Target, a nuclear transport factor 2 family protein from Mumia: MVAKLVTWSVTLSAIAALSFVGGAGQGPADEPGESLERMLVAMANREYEDACRLTAQDGVPVDGDALTECVRTMRVYAEGLRPGAIQVLRQASVPDVPAKGTHVEIPGERIAGITQPFDEGFFELVRIDDRWYVVVTTS

Starting binder, a nanobody (VHH): QLQLVESGGGLVQAGGSMRLSCAASRNIGFYVVGWHRQAPGKQRELVAKILGDVITYADSVKGRFTISRDNTKNTVYLQMNSLKVEDTAVYYCAARVYESGREYWGQGTQVTVSS

The two are predicted to dock like this:
């Protein structure tokens, strides 16, 4: 019983540490600008699952069937553009944005390194369990 | 700012055909473009949407309406065949960049189907 508990603790710590590092580097961040930047860069790098895991629909982080649909639609969008068009998002640099409450809007014009039309709109972000997600519309 | 201008609406008899056009002020290839309609006393509803090569239709128009895009003319079309009185509505073109919360809307064009 003691040996199983020790093994369990070591395994959980290793998994938690790996998950924490992955979450800090690729998953939703505790700052809204970081989460938006990660999502845009992931989309530019064809890392659609990583990009979609940074999004939320109806206040819920995208997962399961919604994740599958998000990946499918994001791939169609990004790969349907002229060659190289989406790659501008690889240069995206989102400044720190003061985040009060659980919702923030980041205007595209505040994102450095990108061009039209990506700089014309805005992105909504929501805080869920102290992590920020890019809000996507259902359709 | 992206501007959208609808045209092609008017009066048509039931069973007839009509084509709507949505002309954009610049290259539309980056945008998800859709046709929406609002009938008197009803909420606005999606009719058809085009995202890259993926097209979505409302069930009520499948097989009768066709959306298409001509990026060389910055224009999206809605071909409407076998029109019914219940297709009477103001039709709006809308566009957005994927993942952006900003939507651009035209002013709408009236389609009236008489029996």

The site comprised a helical face of the target (Met39, Met43, Thr73, Met74, Val76, Tyr77), the stretch from Pro117 to Glu124, and the C-terminal residues. Both chains are numbered sequentially, without an antibody scheme. Every structure and binding outcome below came from prediction, and none was measured. Each trial was compared with the baseline, the best design up to that point.

The first trial, p.Arg96Asp/p.Tyr98Ser, changed two CDR3 residues. Arg96 had hydrogen-bonded to target Thr137, and Tyr98 had lain against target Thr73, Met74 and Tyr77. Introduced into this binder, the pair was a predicted setback. No reliable complex emerged, and either loss could have been responsible.

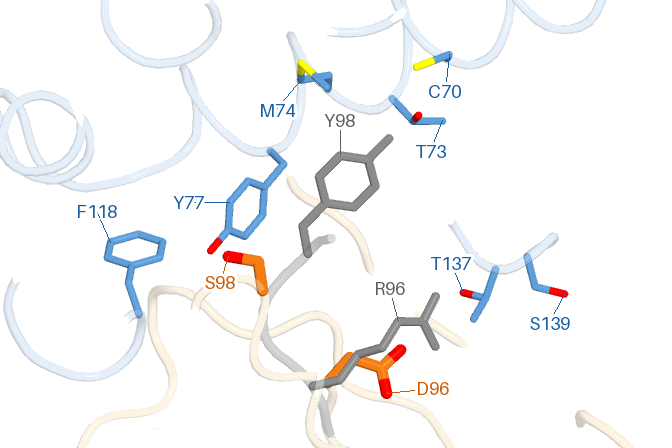
p.Arg96Asp/p.Tyr98Ser overlaid on the baseline pose near target Met74, Tyr77 and Thr137, with old side chains gray, new ones orange and target residues blue. The close-ups each come from a single predicted structure, whose polar contacts are dashed; some don't hold up in repeat predictions, and the text doesn't count them.

In p.Tyr31Glu/p.Arg96Tyr, the outgoing residues had hydrogen-bonded to target Glu120 and Thr137, respectively. The result was probably a worse binder. Its placement was uncertain, but a glutamate in CDR1 may have repelled target Glu120.

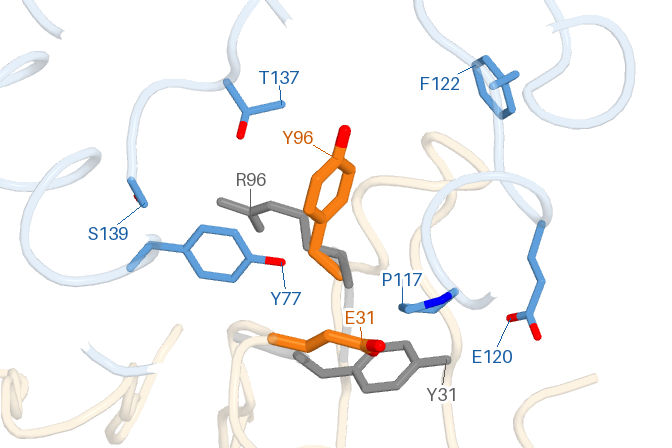
p.Tyr31Glu/p.Arg96Tyr overlaid on the baseline pose near target Glu120 and Thr137.

Next, p.Tyr31Phe/p.Leu51Glu removed the hydroxyl facing target Glu120 and replaced a CDR2 leucine resting on target Thr73 and Tyr77. This was likely a setback. The contacts could not be trusted, though burying a charge against the target's tyrosine ring would plausibly be costly.

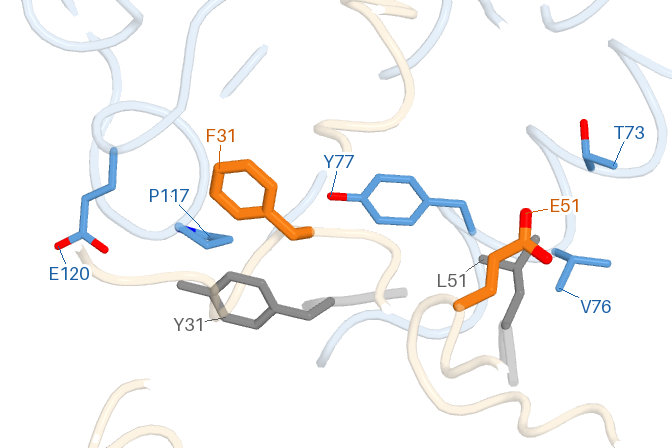
p.Tyr31Phe/p.Leu51Glu with target Thr73, Tyr77 and Glu120.

With p.Val54Tyr/p.Tyr98Ile, the binder gained a ring where Val54 had met target Val76 and gave one up beside target Thr73, Met74 and Tyr77. Adding these substitutions was expected to weaken binding. No dependable pose resulted; isoleucine may have been too short to replace the CDR3 ring.

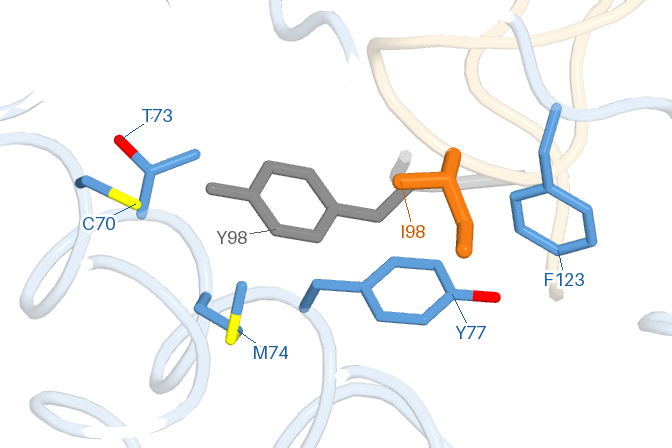
p.Tyr98Ile with target Thr73, Met74 and Tyr77.

The substitution p.Phe30Arg replaced a CDR1 residue nestled among target Leu81, Pro117 and Phe118, with a backbone hydrogen bond to target Tyr77. Due to this change, the modelled interaction was undermined. The binder could not be placed with confidence, and a charged side chain presumably suited that nonpolar patch poorly.

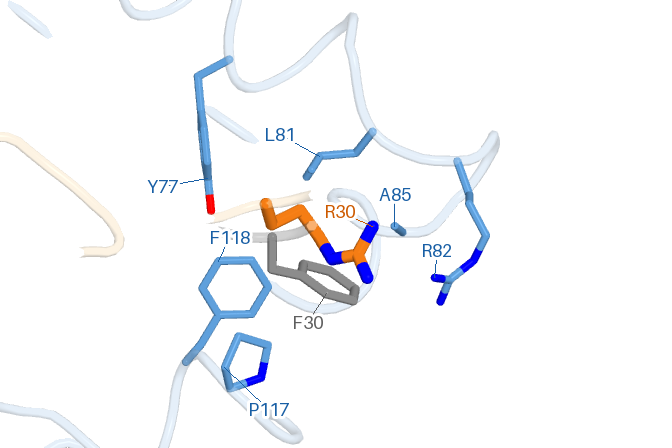
p.Phe30Arg overlaid on the baseline pose near target Leu81, Pro117 and Phe118.

In CDR3, p.Val97Tyr enlarged a side chain that had touched target Pro117 and Phe118. In this binder, it was a computed setback. The geometry remained unresolved, but the ring may have been too bulky for the space.

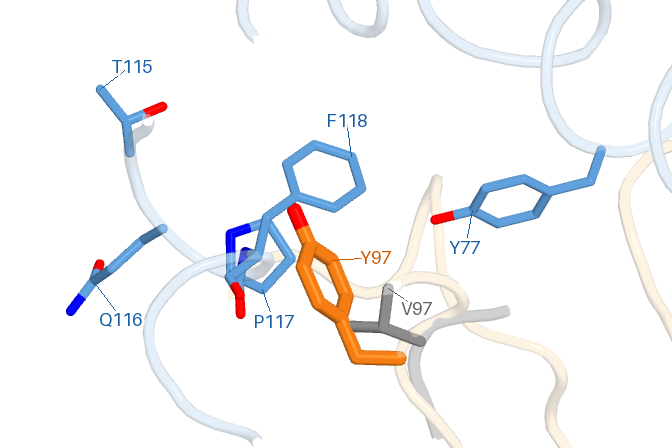
p.Val97Tyr overlaid on the baseline pose near target Pro117 and Phe118.

Then p.Glu99Leu replaced a CDR3 glutamate lying against target Met39. The variant was probably a better binder and became the baseline. Leu99 kept the same contact, suggesting that the benefit came from setting a hydrocarbon against methionine in place of a carboxylate, which is costly to strip of water.

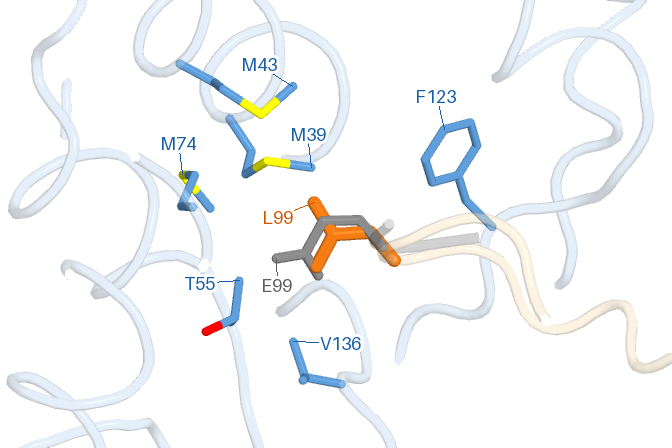
p.Glu99Leu with target Met39, Met43 and Met74.

In CDR2, p.Asp53Ile/p.Val54Lys changed two neighbors of target Val76, which Asp53 had grazed and Val54 had pressed against. This was likely a wash, and the baseline stood. Ile53 stayed peripheral, while Lys54 formed a salt bridge with target Glu69 and a hydrogen bond to target Thr73. These polar contacts may only have offset the lost nonpolar one.

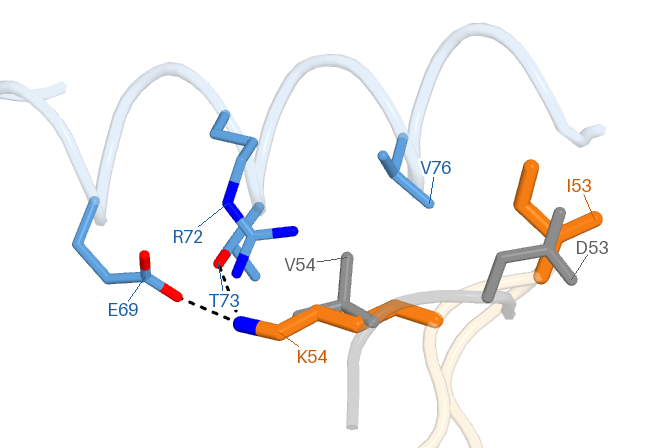
p.Asp53Ile/p.Val54Lys with target Glu69, Thr73 and Val76.

The pair p.Gly52Leu/p.Gly101Thr added side chains in CDR2 and CDR3. Gly52 had scarcely reached target Val76, and Gly101 had shared a backbone hydrogen bond with target Phe122. Adding both was predicted to make binding much tighter, and they were carried forward. Leu52 settled against target Val76, Tyr77 and Gly80. Thr101 kept the backbone bond, hydrogen-bonded to target Glu124 and contacted target Val135. Both apparently filled unused space, though their contributions were not separated.

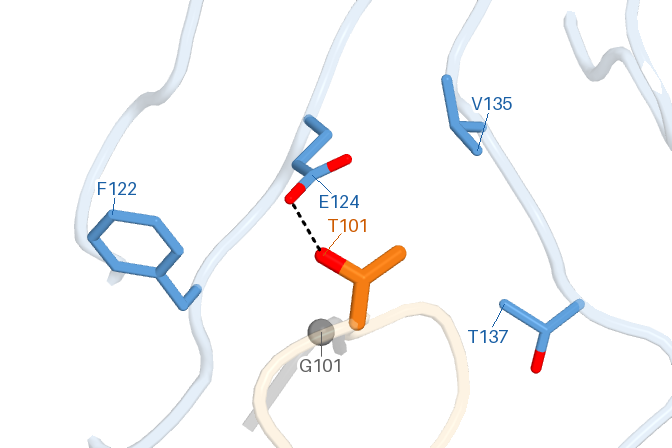
p.Gly101Thr with target Phe122, Glu124 and Val135.

On its own, p.Asp53Leu replaced the aspartate at the fringe of target Val76. With this substitution, the predicted interaction was undermined. Leu53 made no firmer contact, and binder Leu52 lost touch with target Gly80. The new leucine may have disturbed the loop while burying little surface.

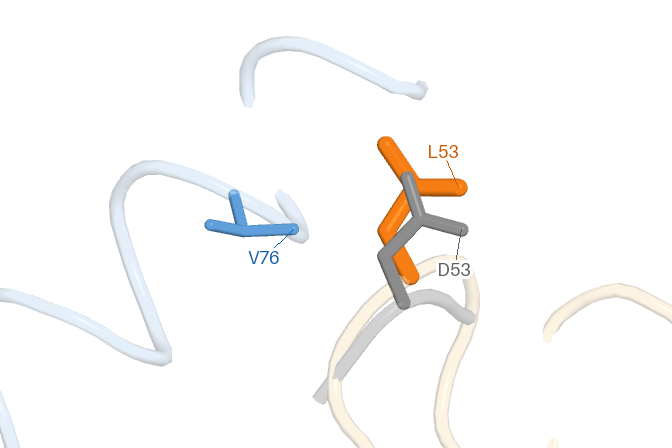
p.Asp53Leu with target Val76.

In p.Tyr31Pro/p.Val54Ile, the old residues had supplied a hydrogen bond to target Glu120 and a nonpolar contact with target Val76. Introduced together, the substitutions were a large predicted setback. No credible complex was obtained. Isoleucine is a modest step from valine, so suspicion fell on proline, which removes the aromatic ring and constrains the backbone.

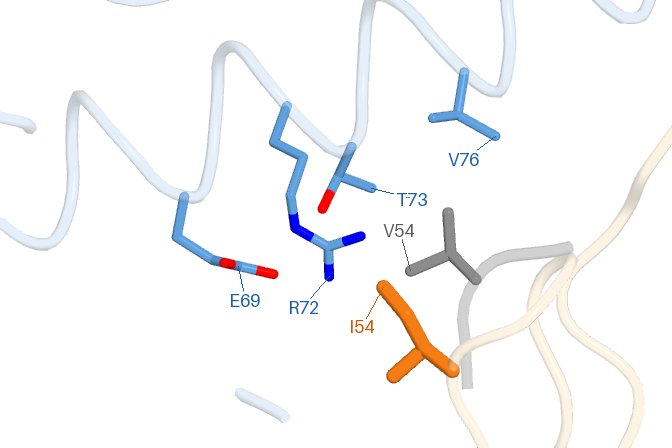
p.Val54Ile with target Thr73 and Val76.

The trial of p.Tyr31Glu/p.Tyr98Leu exchanged two tyrosines, one bonded to target Glu120 and the other seated on target Thr73, Met74 and Tyr77. This was probably a far worse binder. It had no trustworthy pose, leaving charge repulsion and lost aromatic packing as possible causes.

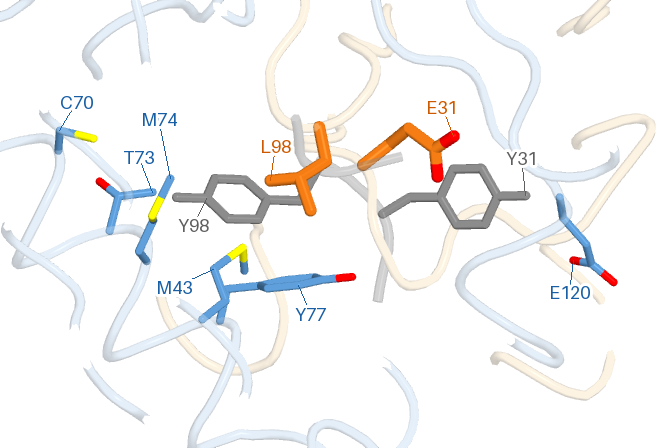
p.Tyr31Glu/p.Tyr98Leu with target Met74, Tyr77 and Glu120.

Next came p.Tyr31Phe/p.Val54Leu, again changing the residues that met target Glu120 and Val76. It was likely an improvement, and both substitutions joined the baseline. Phe31 only brushed target Pro117 and Glu120, Leu54 spanned target Thr73 and Val76, and binder Arg102 gained a salt bridge with target Glu105. Leucine's longer reach may have helped, though neither substitution was tested alone. The Tyr31 hydroxyl appeared dispensable here, pointing to Glu51 as the likelier problem in the earlier Phe31 variant.

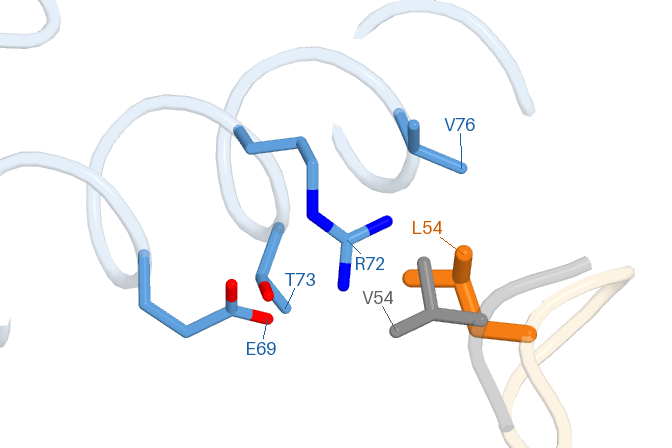
p.Val54Leu with target Thr73 and Val76.

The substitution p.Arg96Leu replaced an arginine that by now lay along target Thr137 and hydrogen-bonded to the backbone of target Ser139. Adding it was expected to make binding weaker. Leu96 hardly reached target Thr137, and binder Arg102 lost its salt bridge. Arginine's length and hydrogen-bond donors seemed to suit the target's polar tail.

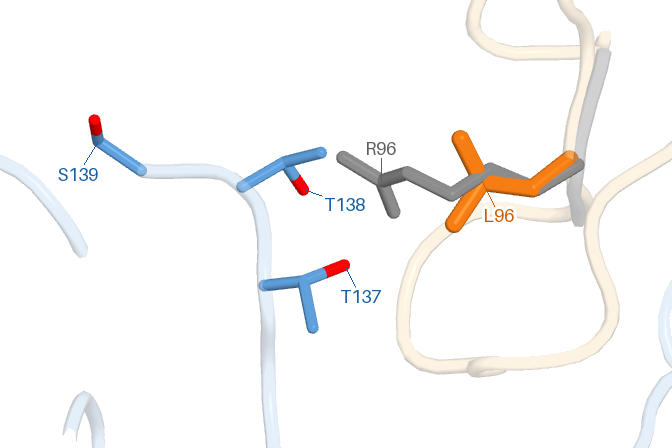
p.Arg96Leu with target Thr137, Thr138 and Ser139.

With p.Tyr98Phe, the binder gave up a hydroxyl that in this baseline bonded to the backbone of target Met74. Due to that change, the computed interaction was undermined. Phe98 still covered target Thr73, Met74 and Tyr77, suggesting that the hydroxyl mattered, although binder Arg102 also lost its salt bridge.

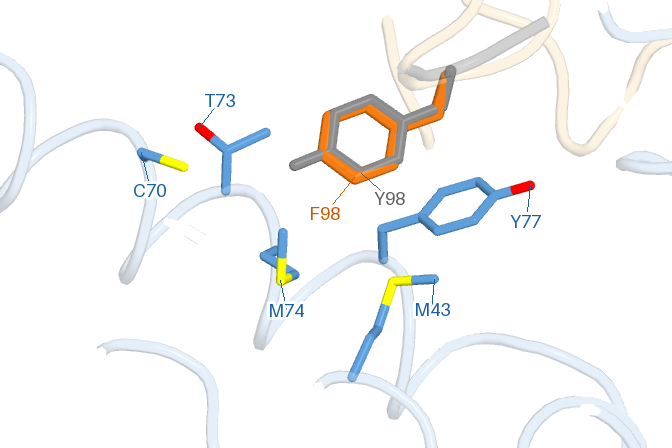
p.Tyr98Phe with target Thr73, Met74 and Tyr77.

At the same position, p.Tyr98Leu removed both that hydroxyl and the ring lying on target Thr73, Met74 and Tyr77. Introduced alone, it was a large predicted setback. Leu98 retained only target Tyr77, and binder Arg102 again lost its salt bridge. The steeper decline than with phenylalanine implied that the ring contributed as well.

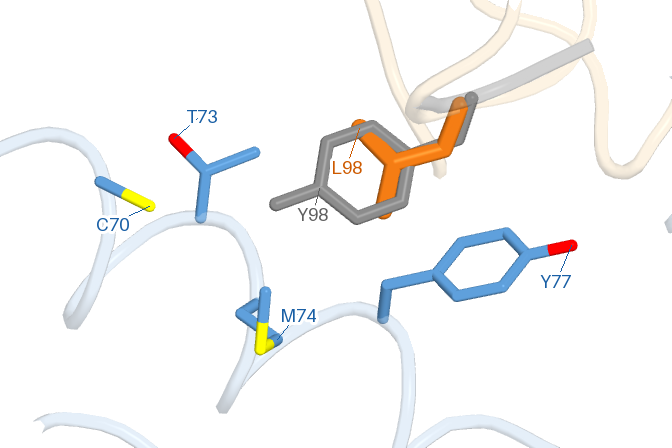
p.Tyr98Leu with target Thr73, Met74 and Tyr77.

The best design overall carried p.Tyr31Phe/p.Gly52Leu/p.Val54Leu/p.Glu99Leu/p.Gly101Thr. It had a confidently modelled interface and was predicted to bind far better than the starting nanobody.

Final sequence: QLQLVESGGGLVQAGGSMRLSCAASRNIGFFVVGWHRQAPGKQRELVAKILLDLITYADSVKGRFTISRDNTKNTVYLQMNSLKVEDTAVYYCAARVYLSTREYWGQGTQVTVSS

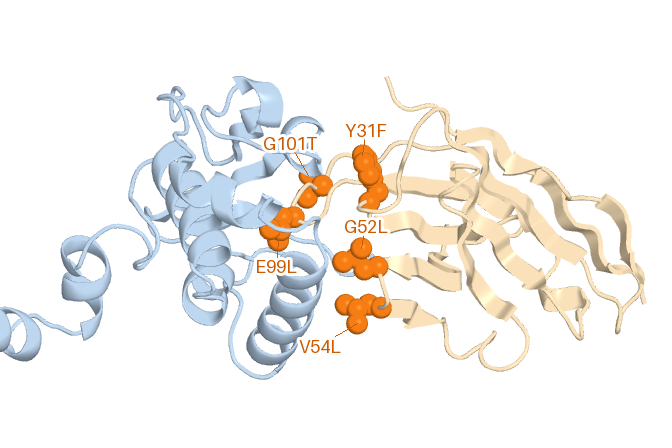
The whole final complex, with the target pale blue, the binder pale orange and side chains that differ from the start as orange spheres.

Against the target's helical face, the predictions favored a largely nonpolar binder surface. Binder Tyr98 supplied both a ring and a hydrogen bond, Leu99 sat among target Met39, Met43 and Met74, and leucines at binder positions 51, 52 and 54 covered the helix from target Thr73 to Gly80. Nearby, the preferred binder had phenylalanine at 30, an aromatic ring at 31 and a compact valine at 97. Along the target's strands and tail, polar partners were favored: binder Thr101 for target Glu124, and binder Arg96 for target Ser139. Binder Arg26 and Arg102 formed salt bridges with target Glu120 and Glu105, though neither arginine was varied.

The predictions disfavored replacing binder Tyr98 or Arg96, and likewise arginine at 30, tyrosine at 97 and leucine at the peripheral position 53. Glutamate at binder position 31 or 51 and proline at 31 also looked best avoided, although that evidence came only from paired substitutions.